The target is a calmodulin-like protein from Branchiostoma, possibly a single domain of it: MAGQLTDAQIAKMREQFVTFSQDGSGKVTADQMIQVYGALGIALSEEQKQEIRKAVLAVDPSGGPISADDYLARMQMTDSAMAAFKMFDKDNSGYIDKNEIIQGMAQLGMQVTEEEAEEMLQEADTDGDGRINYEEFAKTFQ

The starting binder is a nanobody, numbered sequentially along its chain: QVQLVESGGGLVQPGRSLRLSCAASGYIVDIFPMAWYRQAPGKQRELVASINSVDTTKYADSVKGRFTISRDNGKNTVYLQMNSLKPEDTAVYYCNVKPFSYWGQGTQVTVSS

Every structure and binding outcome here is predicted from a model of the interface, and none is measured.

## Asparagine at 53

How would mutating the binder's serine 53 to asparagine change the interaction with the target? It is predicted to strengthen it, and this variant becomes the working design.

Ser53, in the CDR2 loop, only grazes the target's Ser80, whereas asparagine rests against the target's Met77 and Phe141. The binder's Asn52 also gains a hydrogen bond to the Phe141 backbone, and its Tyr102 meets the target's Val112. The longer side chain may help seat the loop.

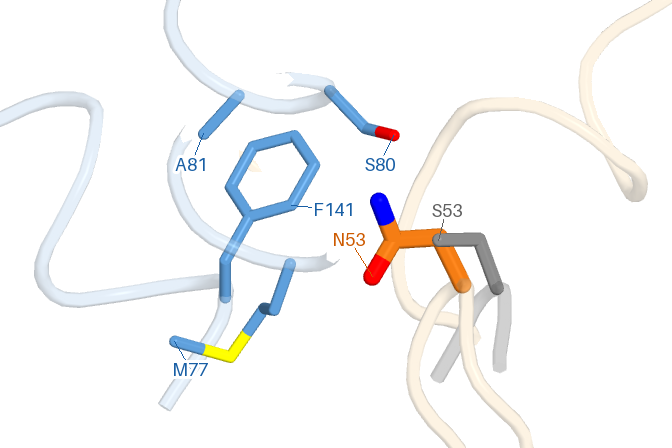
Serine 53 (gray) to asparagine (orange), with the target's Met77, Ser80 and Phe141 in blue. The close-ups each come from a single predicted structure, whose polar contacts are dashed; the discussion ignores those that don't recur across predictions.

## Alanine at 100

What should we expect from phenylalanine 100 to alanine? Binding is predicted to be severely impaired, so Phe100 stays.

This CDR3 ring sits among the target's Phe88, Ile101, Met120, Ile132 and Phe137. With alanine, the binder cannot be placed with confidence, probably because a methyl group leaves that hydrophobic pocket largely empty.

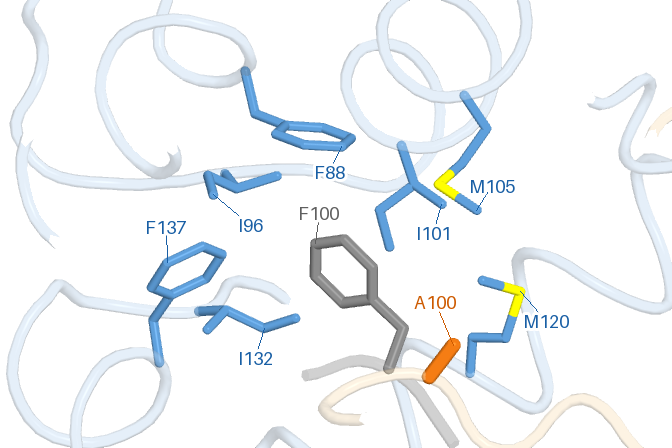
Phenylalanine 100 to alanine, overlaid on the earlier pose, among the target's Phe88, Ile101, Met120 and Phe137.

## Positions 28, 33 and 102

Is a variant combining isoleucine 28 to methionine, proline 33 to threonine and tyrosine 102 to lysine a weaker or stronger partner? Much weaker, the prediction suggests, and none of the mutations is kept.

In CDR1, Ile28 lies against the target's Leu108 and Met110, and Pro33 against its Phe141. In CDR3, Tyr102 touches the target's Met110, Val112, Glu116 and Met120. The variant has no dependable bound structure. Losing proline's rigidity or tyrosine's broad ring could matter, but the effects cannot be separated.

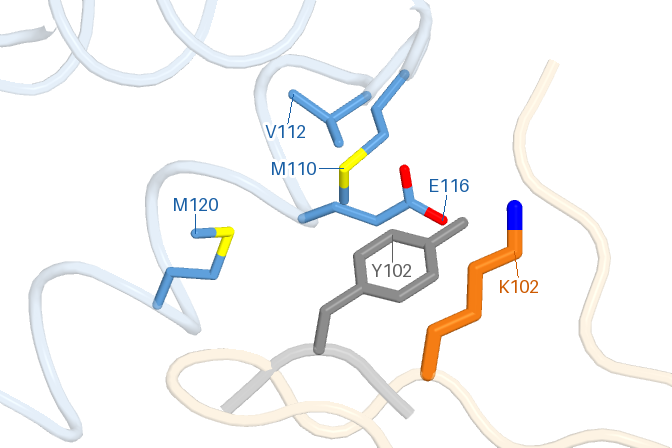
Tyrosine 102 to lysine, beside the target's Met110, Val112, Glu116 and Met120.

## Tryptophan at 54

What would valine 54 to tryptophan do to the interaction? It would weaken it, according to the model, so valine remains.

Both side chains contact the target's Gln76 and Met77, so the large ring finds no new partner. Meanwhile, the binder's Asn52 and Asn53 lose their contacts with the target's Phe141, and its Lys98 no longer leans on the target's Thr140. The added bulk may nudge CDR2 out of place.

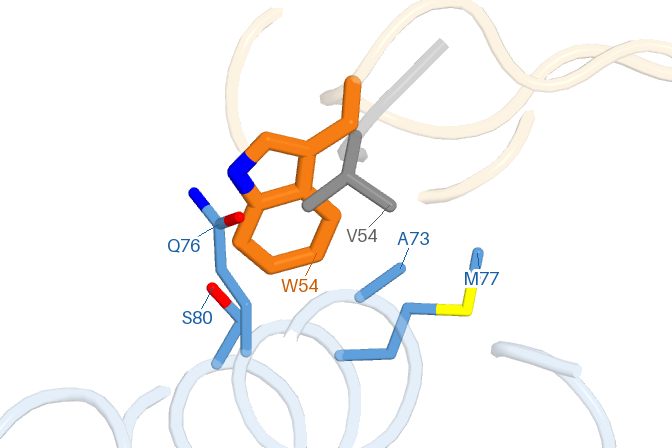
Valine 54 to tryptophan, near the target's Gln76 and Met77.

## Glycine at 53

How is asparagine 53 to glycine expected to compare with the working design? Its predicted binding is far poorer, and Asn53 is retained.

Glycine has no side chain to lay against the target's Met77 and Phe141, and no convincing complex emerges. Its backbone flexibility may also loosen CDR2.

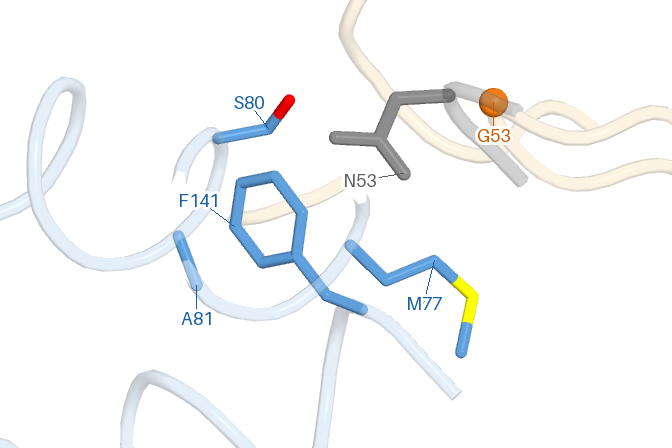
Asparagine 53 to glycine, near the target's Met77, Ser80 and Phe141.

## Arginine at 101

Does serine 101 to arginine make a weaker or stronger partner? Stronger, by prediction, and Arg101 joins the working design.

Ser101, in CDR3, hydrogen-bonds to the target's Glu123. Arginine lies along that glutamate and bonds to its backbone, and a positive charge plausibly suits this acidic stretch. The binder's Val2 also gains contact with the target's Met110 and hydrogen bonds to its Gln111 and Glu116. In exchange, the binder's Gln3 and Tyr102 leave Met110, and Tyr102 leaves the target's Val112.

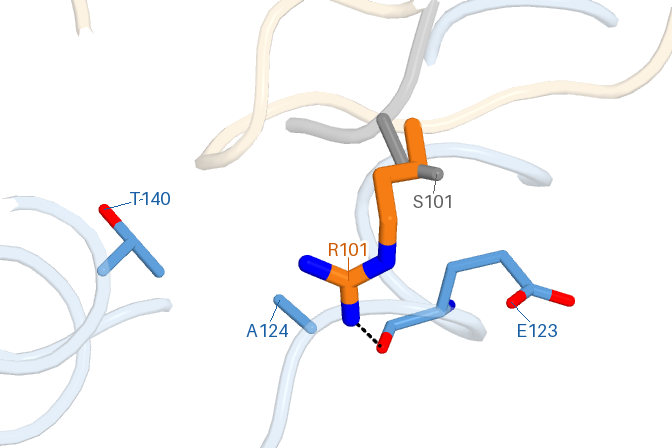
Serine 101 to arginine, with the target's Glu123, Ala124 and Thr140.

## Positions 27, 31 and 32

How would tyrosine 27 to phenylalanine, isoleucine 31 to valine and phenylalanine 32 to leucine together change the interaction? They likely wouldn't change its predicted strength, so the working design stands.

In CDR1, Phe27 keeps tyrosine's backbone hydrogen bond with the target's Leu108 and adds packing there. Position 31 trades the target's Met87 for its Ala84 and Leu108. Position 32 keeps the target's Phe88, Leu108 and Phe137 but gives up its Phe141, against which the binder's Asn52 now settles. The binder's Gln3 replaces its Val2 at the target's Met110 and Gln111. These gains and losses may roughly cancel.

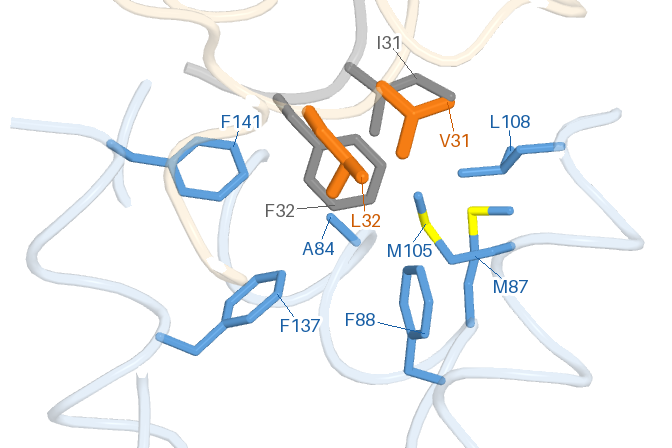
Phenylalanine 32 to leucine and isoleucine 31 to valine, with the target's Met87, Phe88, Leu108 and Phe141.

## Histidine at 54

What is the expected outcome of valine 54 to histidine? Modelled binding is impaired, and valine again stays.

Histidine gives up valine's contacts with the target's Gln76 and Met77 and only brushes its Ser80. The binder's Val2 also loses the target's Met110 and Gln111. Since tryptophan fares poorly too, this position seems to prefer a compact side chain to a ring.

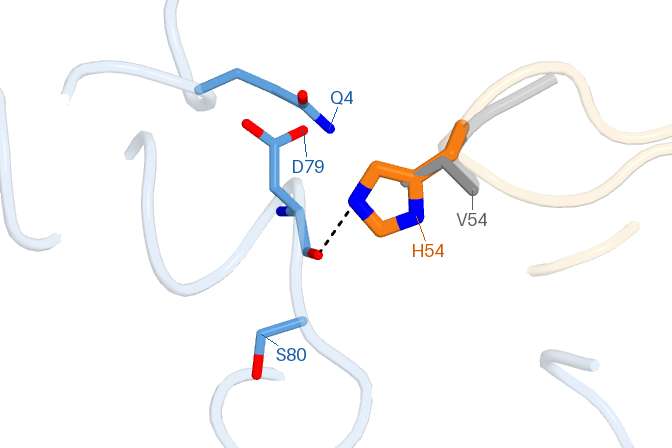
Valine 54 to histidine, with the earlier binder overlaid on the new pose, near the target's Gln4, Asp79 and Ser80.

## Tyrosine at 99

Is the proline 99 to tyrosine variant a weaker or stronger partner? Far weaker, it appears from the model, and it is set aside.

Pro99 nestles against the target's Phe137 and Thr140, while the tyrosine variant has no reliable placement. Proline restricts the backbone and may shape CDR3 so that the binder's Phe100 enters its pocket. Tyrosine may also simply be too large.

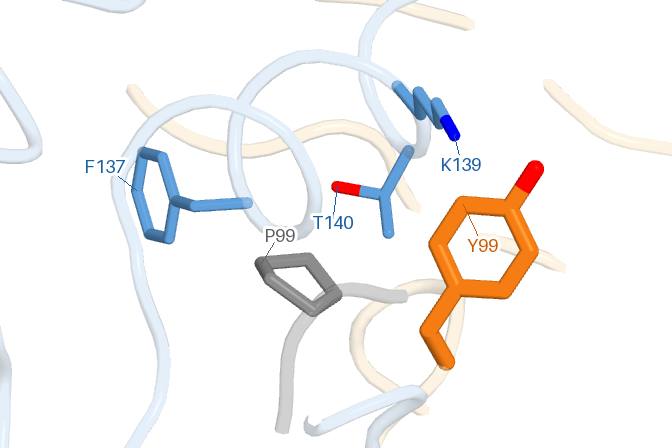
Proline 99 to tyrosine, overlaid on the earlier pose, beside the target's Phe137, Lys139 and Thr140.

## Valine at 31

How would isoleucine 31 to valine, on its own, affect the interaction? It is predicted to make little difference, and Ile31 remains.

Isoleucine rests on the target's Met87, while the shorter valine only skims the target's Ala84, Met87 and Phe141. Close packing at this position apparently contributes little.

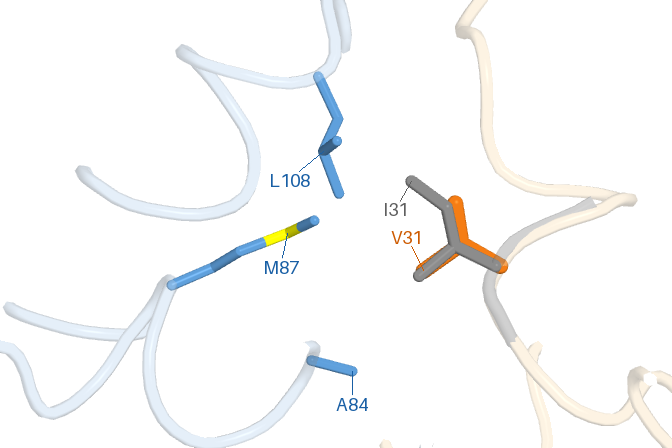
Isoleucine 31 to valine, with the target's Ala84, Met87 and Leu108.

## Positions 27, 30 and 32

What should we expect from combining tyrosine 27 to phenylalanine, aspartate 30 to serine and phenylalanine 32 to leucine? Predicted binding improves, and all three mutations enter the working design.

Phe27 again adds packing against the target's Leu108, and Leu32 holds the target's Phe88, Leu108 and Phe137 but not its Phe141. The binder's Ser25 gains a hydrogen bond to the backbone of the target's Gly109, and its Ile28 reaches the target's Met105. Losses include the bond from the binder's Lys58 to the target's Gln142.

Neither aspartate nor serine at 30 touches the target steadily. Removing a negative charge might help against an acidic protein, since the other two mutations bring no gain when paired with Val31. Ser30 is never tried alone, however, so it cannot take the credit.

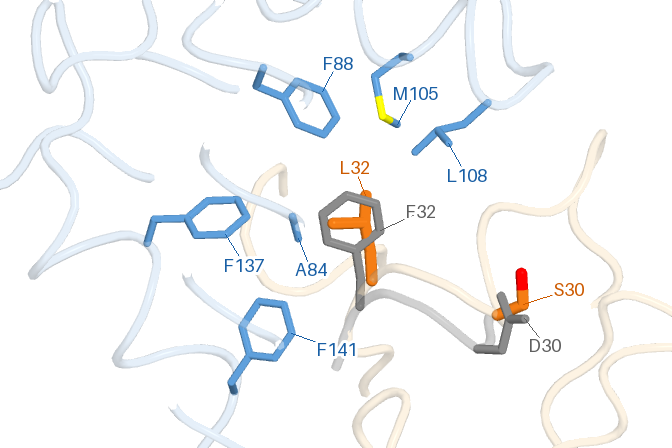
Phenylalanine 32 to leucine and aspartate 30 to serine, with the target's Phe88, Leu108, Phe137 and Phe141.

## Tyrosine at 100

Does phenylalanine 100 to tyrosine give a weaker or stronger partner? A much weaker one in the model, so phenylalanine is kept.

The target's Phe88, Ile101, Met105, Met120, Ile132 and Phe137 surround the ring. Tyrosine adds only a hydroxyl, yet no trustworthy complex results. The pocket probably lacks either the room or a hydrogen-bonding partner for that polar group.

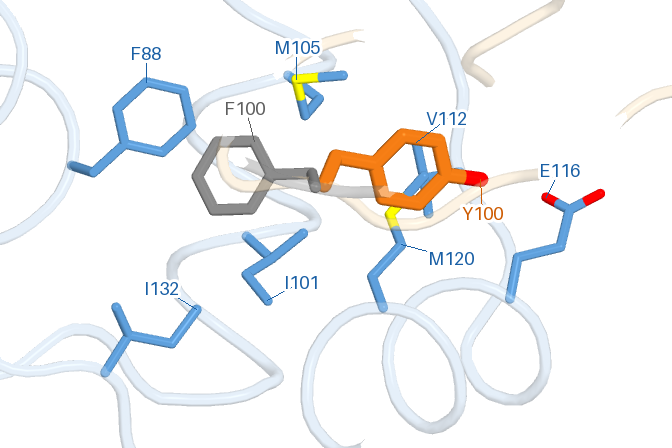
Phenylalanine 100 to tyrosine, overlaid on the earlier pose, among the target's Phe88, Ile101, Met105 and Met120.

## Serine at 53

How would returning asparagine 53 to serine change the interaction? It is expected to weaken it greatly, so Asn53 stays.

Asparagine now hydrogen-bonds to the target's Ser80, and with serine the binder's placement becomes uncertain. As with glycine, insufficient reach is a plausible cause. The starting design does dock with serine here, though, and the contacts do not explain the size of the loss.

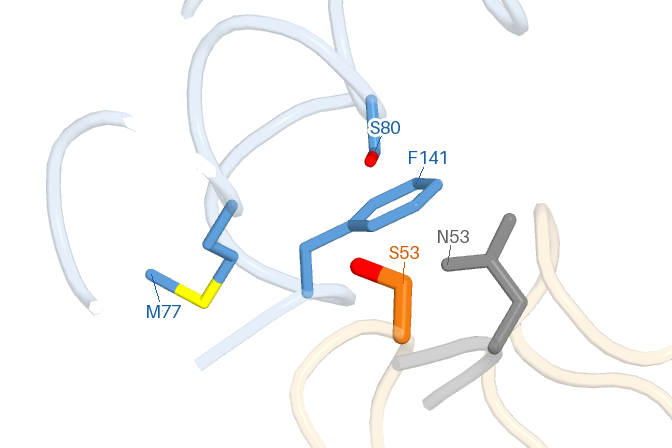
Asparagine 53 to serine, near the target's Met77, Ser80 and Phe141.

## Tyrosine at 99, revisited

How should proline 99 to tyrosine fare now that CDR1 has changed? Computed binding is again severely impaired, and proline is retained.

Pro99 still sits against the target's Phe137 and Thr140, and tyrosine again yields no credible bound arrangement. The repeat suggests a local requirement in CDR3 that the CDR1 mutations do not relieve.

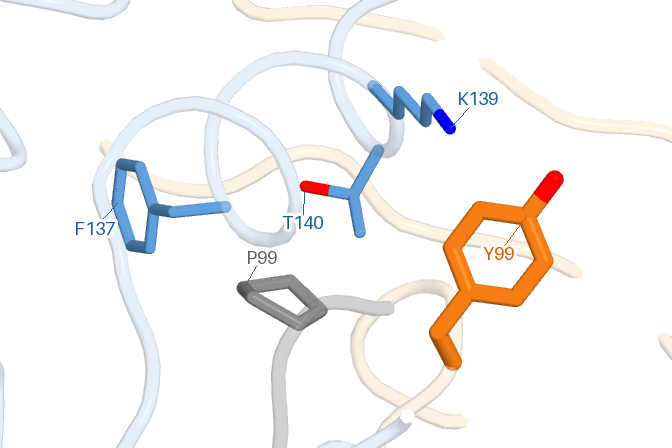
Proline 99 to tyrosine, superimposed on the earlier pose, with the target's Phe137, Lys139 and Thr140.

## Alanine at 97

Is the valine 97 to alanine variant a weaker or stronger partner? Far weaker, as modelled, and it is not carried forward.

Val97, in CDR3, touches the target's Met105, whereas alanine makes no lasting contact. The binder's Val2 loses the target's Glu116, and its Phe27 stops packing against the target's Leu108. New contacts, such as the binder's Pro99 with the target's Ala124, apparently do not compensate. Valine's branched side chain may both cover Met105 and brace the neighbouring loops.

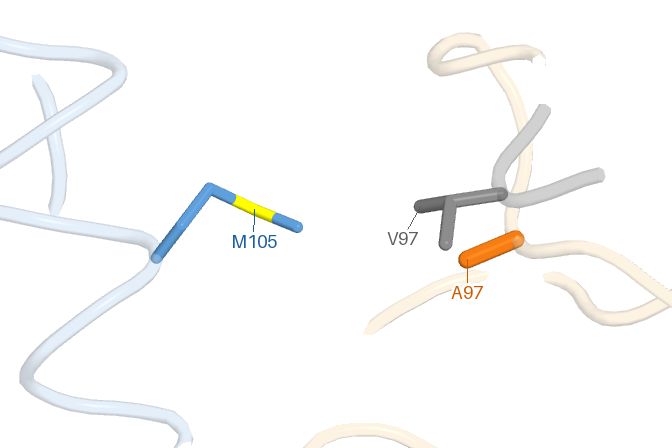
Valine 97 to alanine, beside the target's Met105.

## Valine at 56

What would threonine 56 to valine do to the interaction? Likely very little, the model suggests, so Thr56 remains.

These similarly shaped side chains both rest on the target's Met77 from CDR2, and the variant adds packing between the binder's Arg101 and the target's Glu123. Threonine's hydroxyl seems dispensable here.

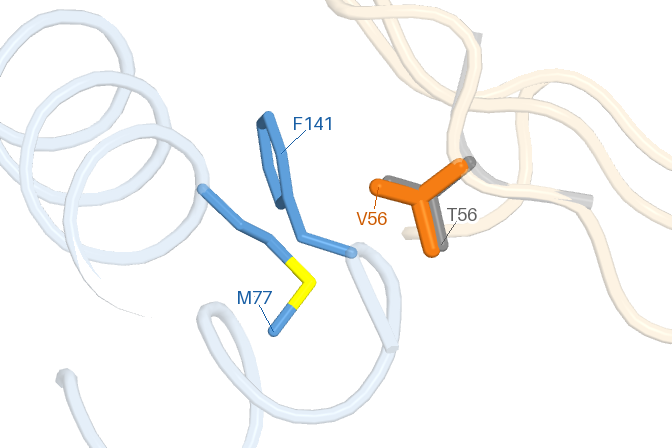
Threonine 56 to valine, with the target's Met77 and Phe141.

## Arginine at 32

What outcome should we expect from leucine 32 to arginine? Binding is predicted to fall far below that of the working design, which keeps leucine.

Leu32 lies among the target's Phe88, Leu108 and Phe137, and the arginine variant cannot be docked confidently. Burying a charge among these nonpolar side chains is probably too costly, even on an acidic target.

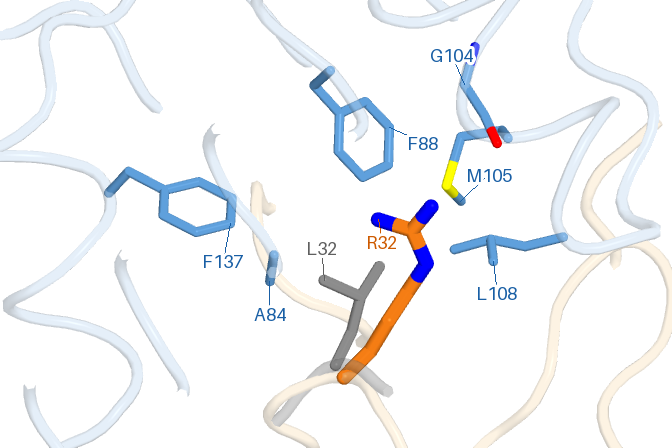
Leucine 32 to arginine, overlaid on the earlier pose, among the target's Phe88, Leu108 and Phe137.

## What the predictions favor

The best design overall carries tyrosine 27 to phenylalanine, aspartate 30 to serine, phenylalanine 32 to leucine, serine 53 to asparagine and serine 101 to arginine. It is predicted to bind far better than the start, with moderate confidence in the modelled interface.

Its sequence is: QVQLVESGGGLVQPGRSLRLSCAASGFIVSILPMAWYRQAPGKQRELVASINNVDTTKYADSVKGRFTISRDNGKNTVYLQMNSLKPEDTAVYYCNVKPFRYWGQGTQVTVSS

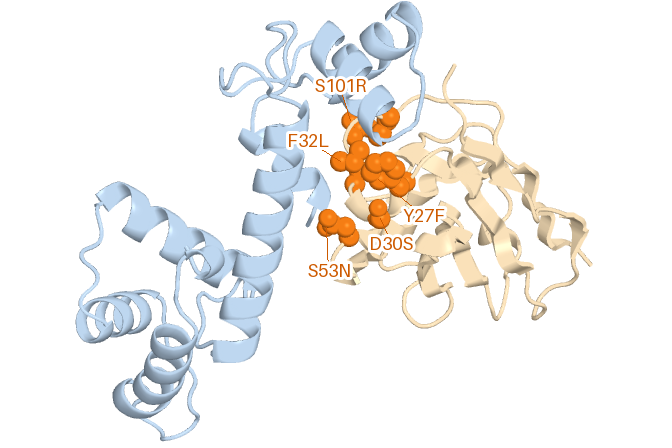
The whole final complex, with the target pale blue, the binder pale orange and the mutated side chains as orange spheres.

The predictions favor a closely fitted hydrophobic core. The binder's Phe100 fills the pocket lined by the target's Phe88, Ile101, Met105, Met120, Ile132 and Phe137, supported in CDR3 by proline at 99 and valine at 97. CDR1 extends this surface with a nonpolar residue at 32, and with Phe27 and Ile28 against the target's Leu108.

Around that core, they favor asparagine at binder position 53, a compact valine at 54, and arginine at 101, which forms a salt bridge with the target's Glu123 in the final model. Binder positions 31 and 56 tolerate valine without clear benefit. The changes to avoid, by these predictions, are shrinking 53, 97 or 100, adding a hydroxyl at 100, placing aromatic rings at 54 or 99, and putting a charged side chain such as arginine at 32.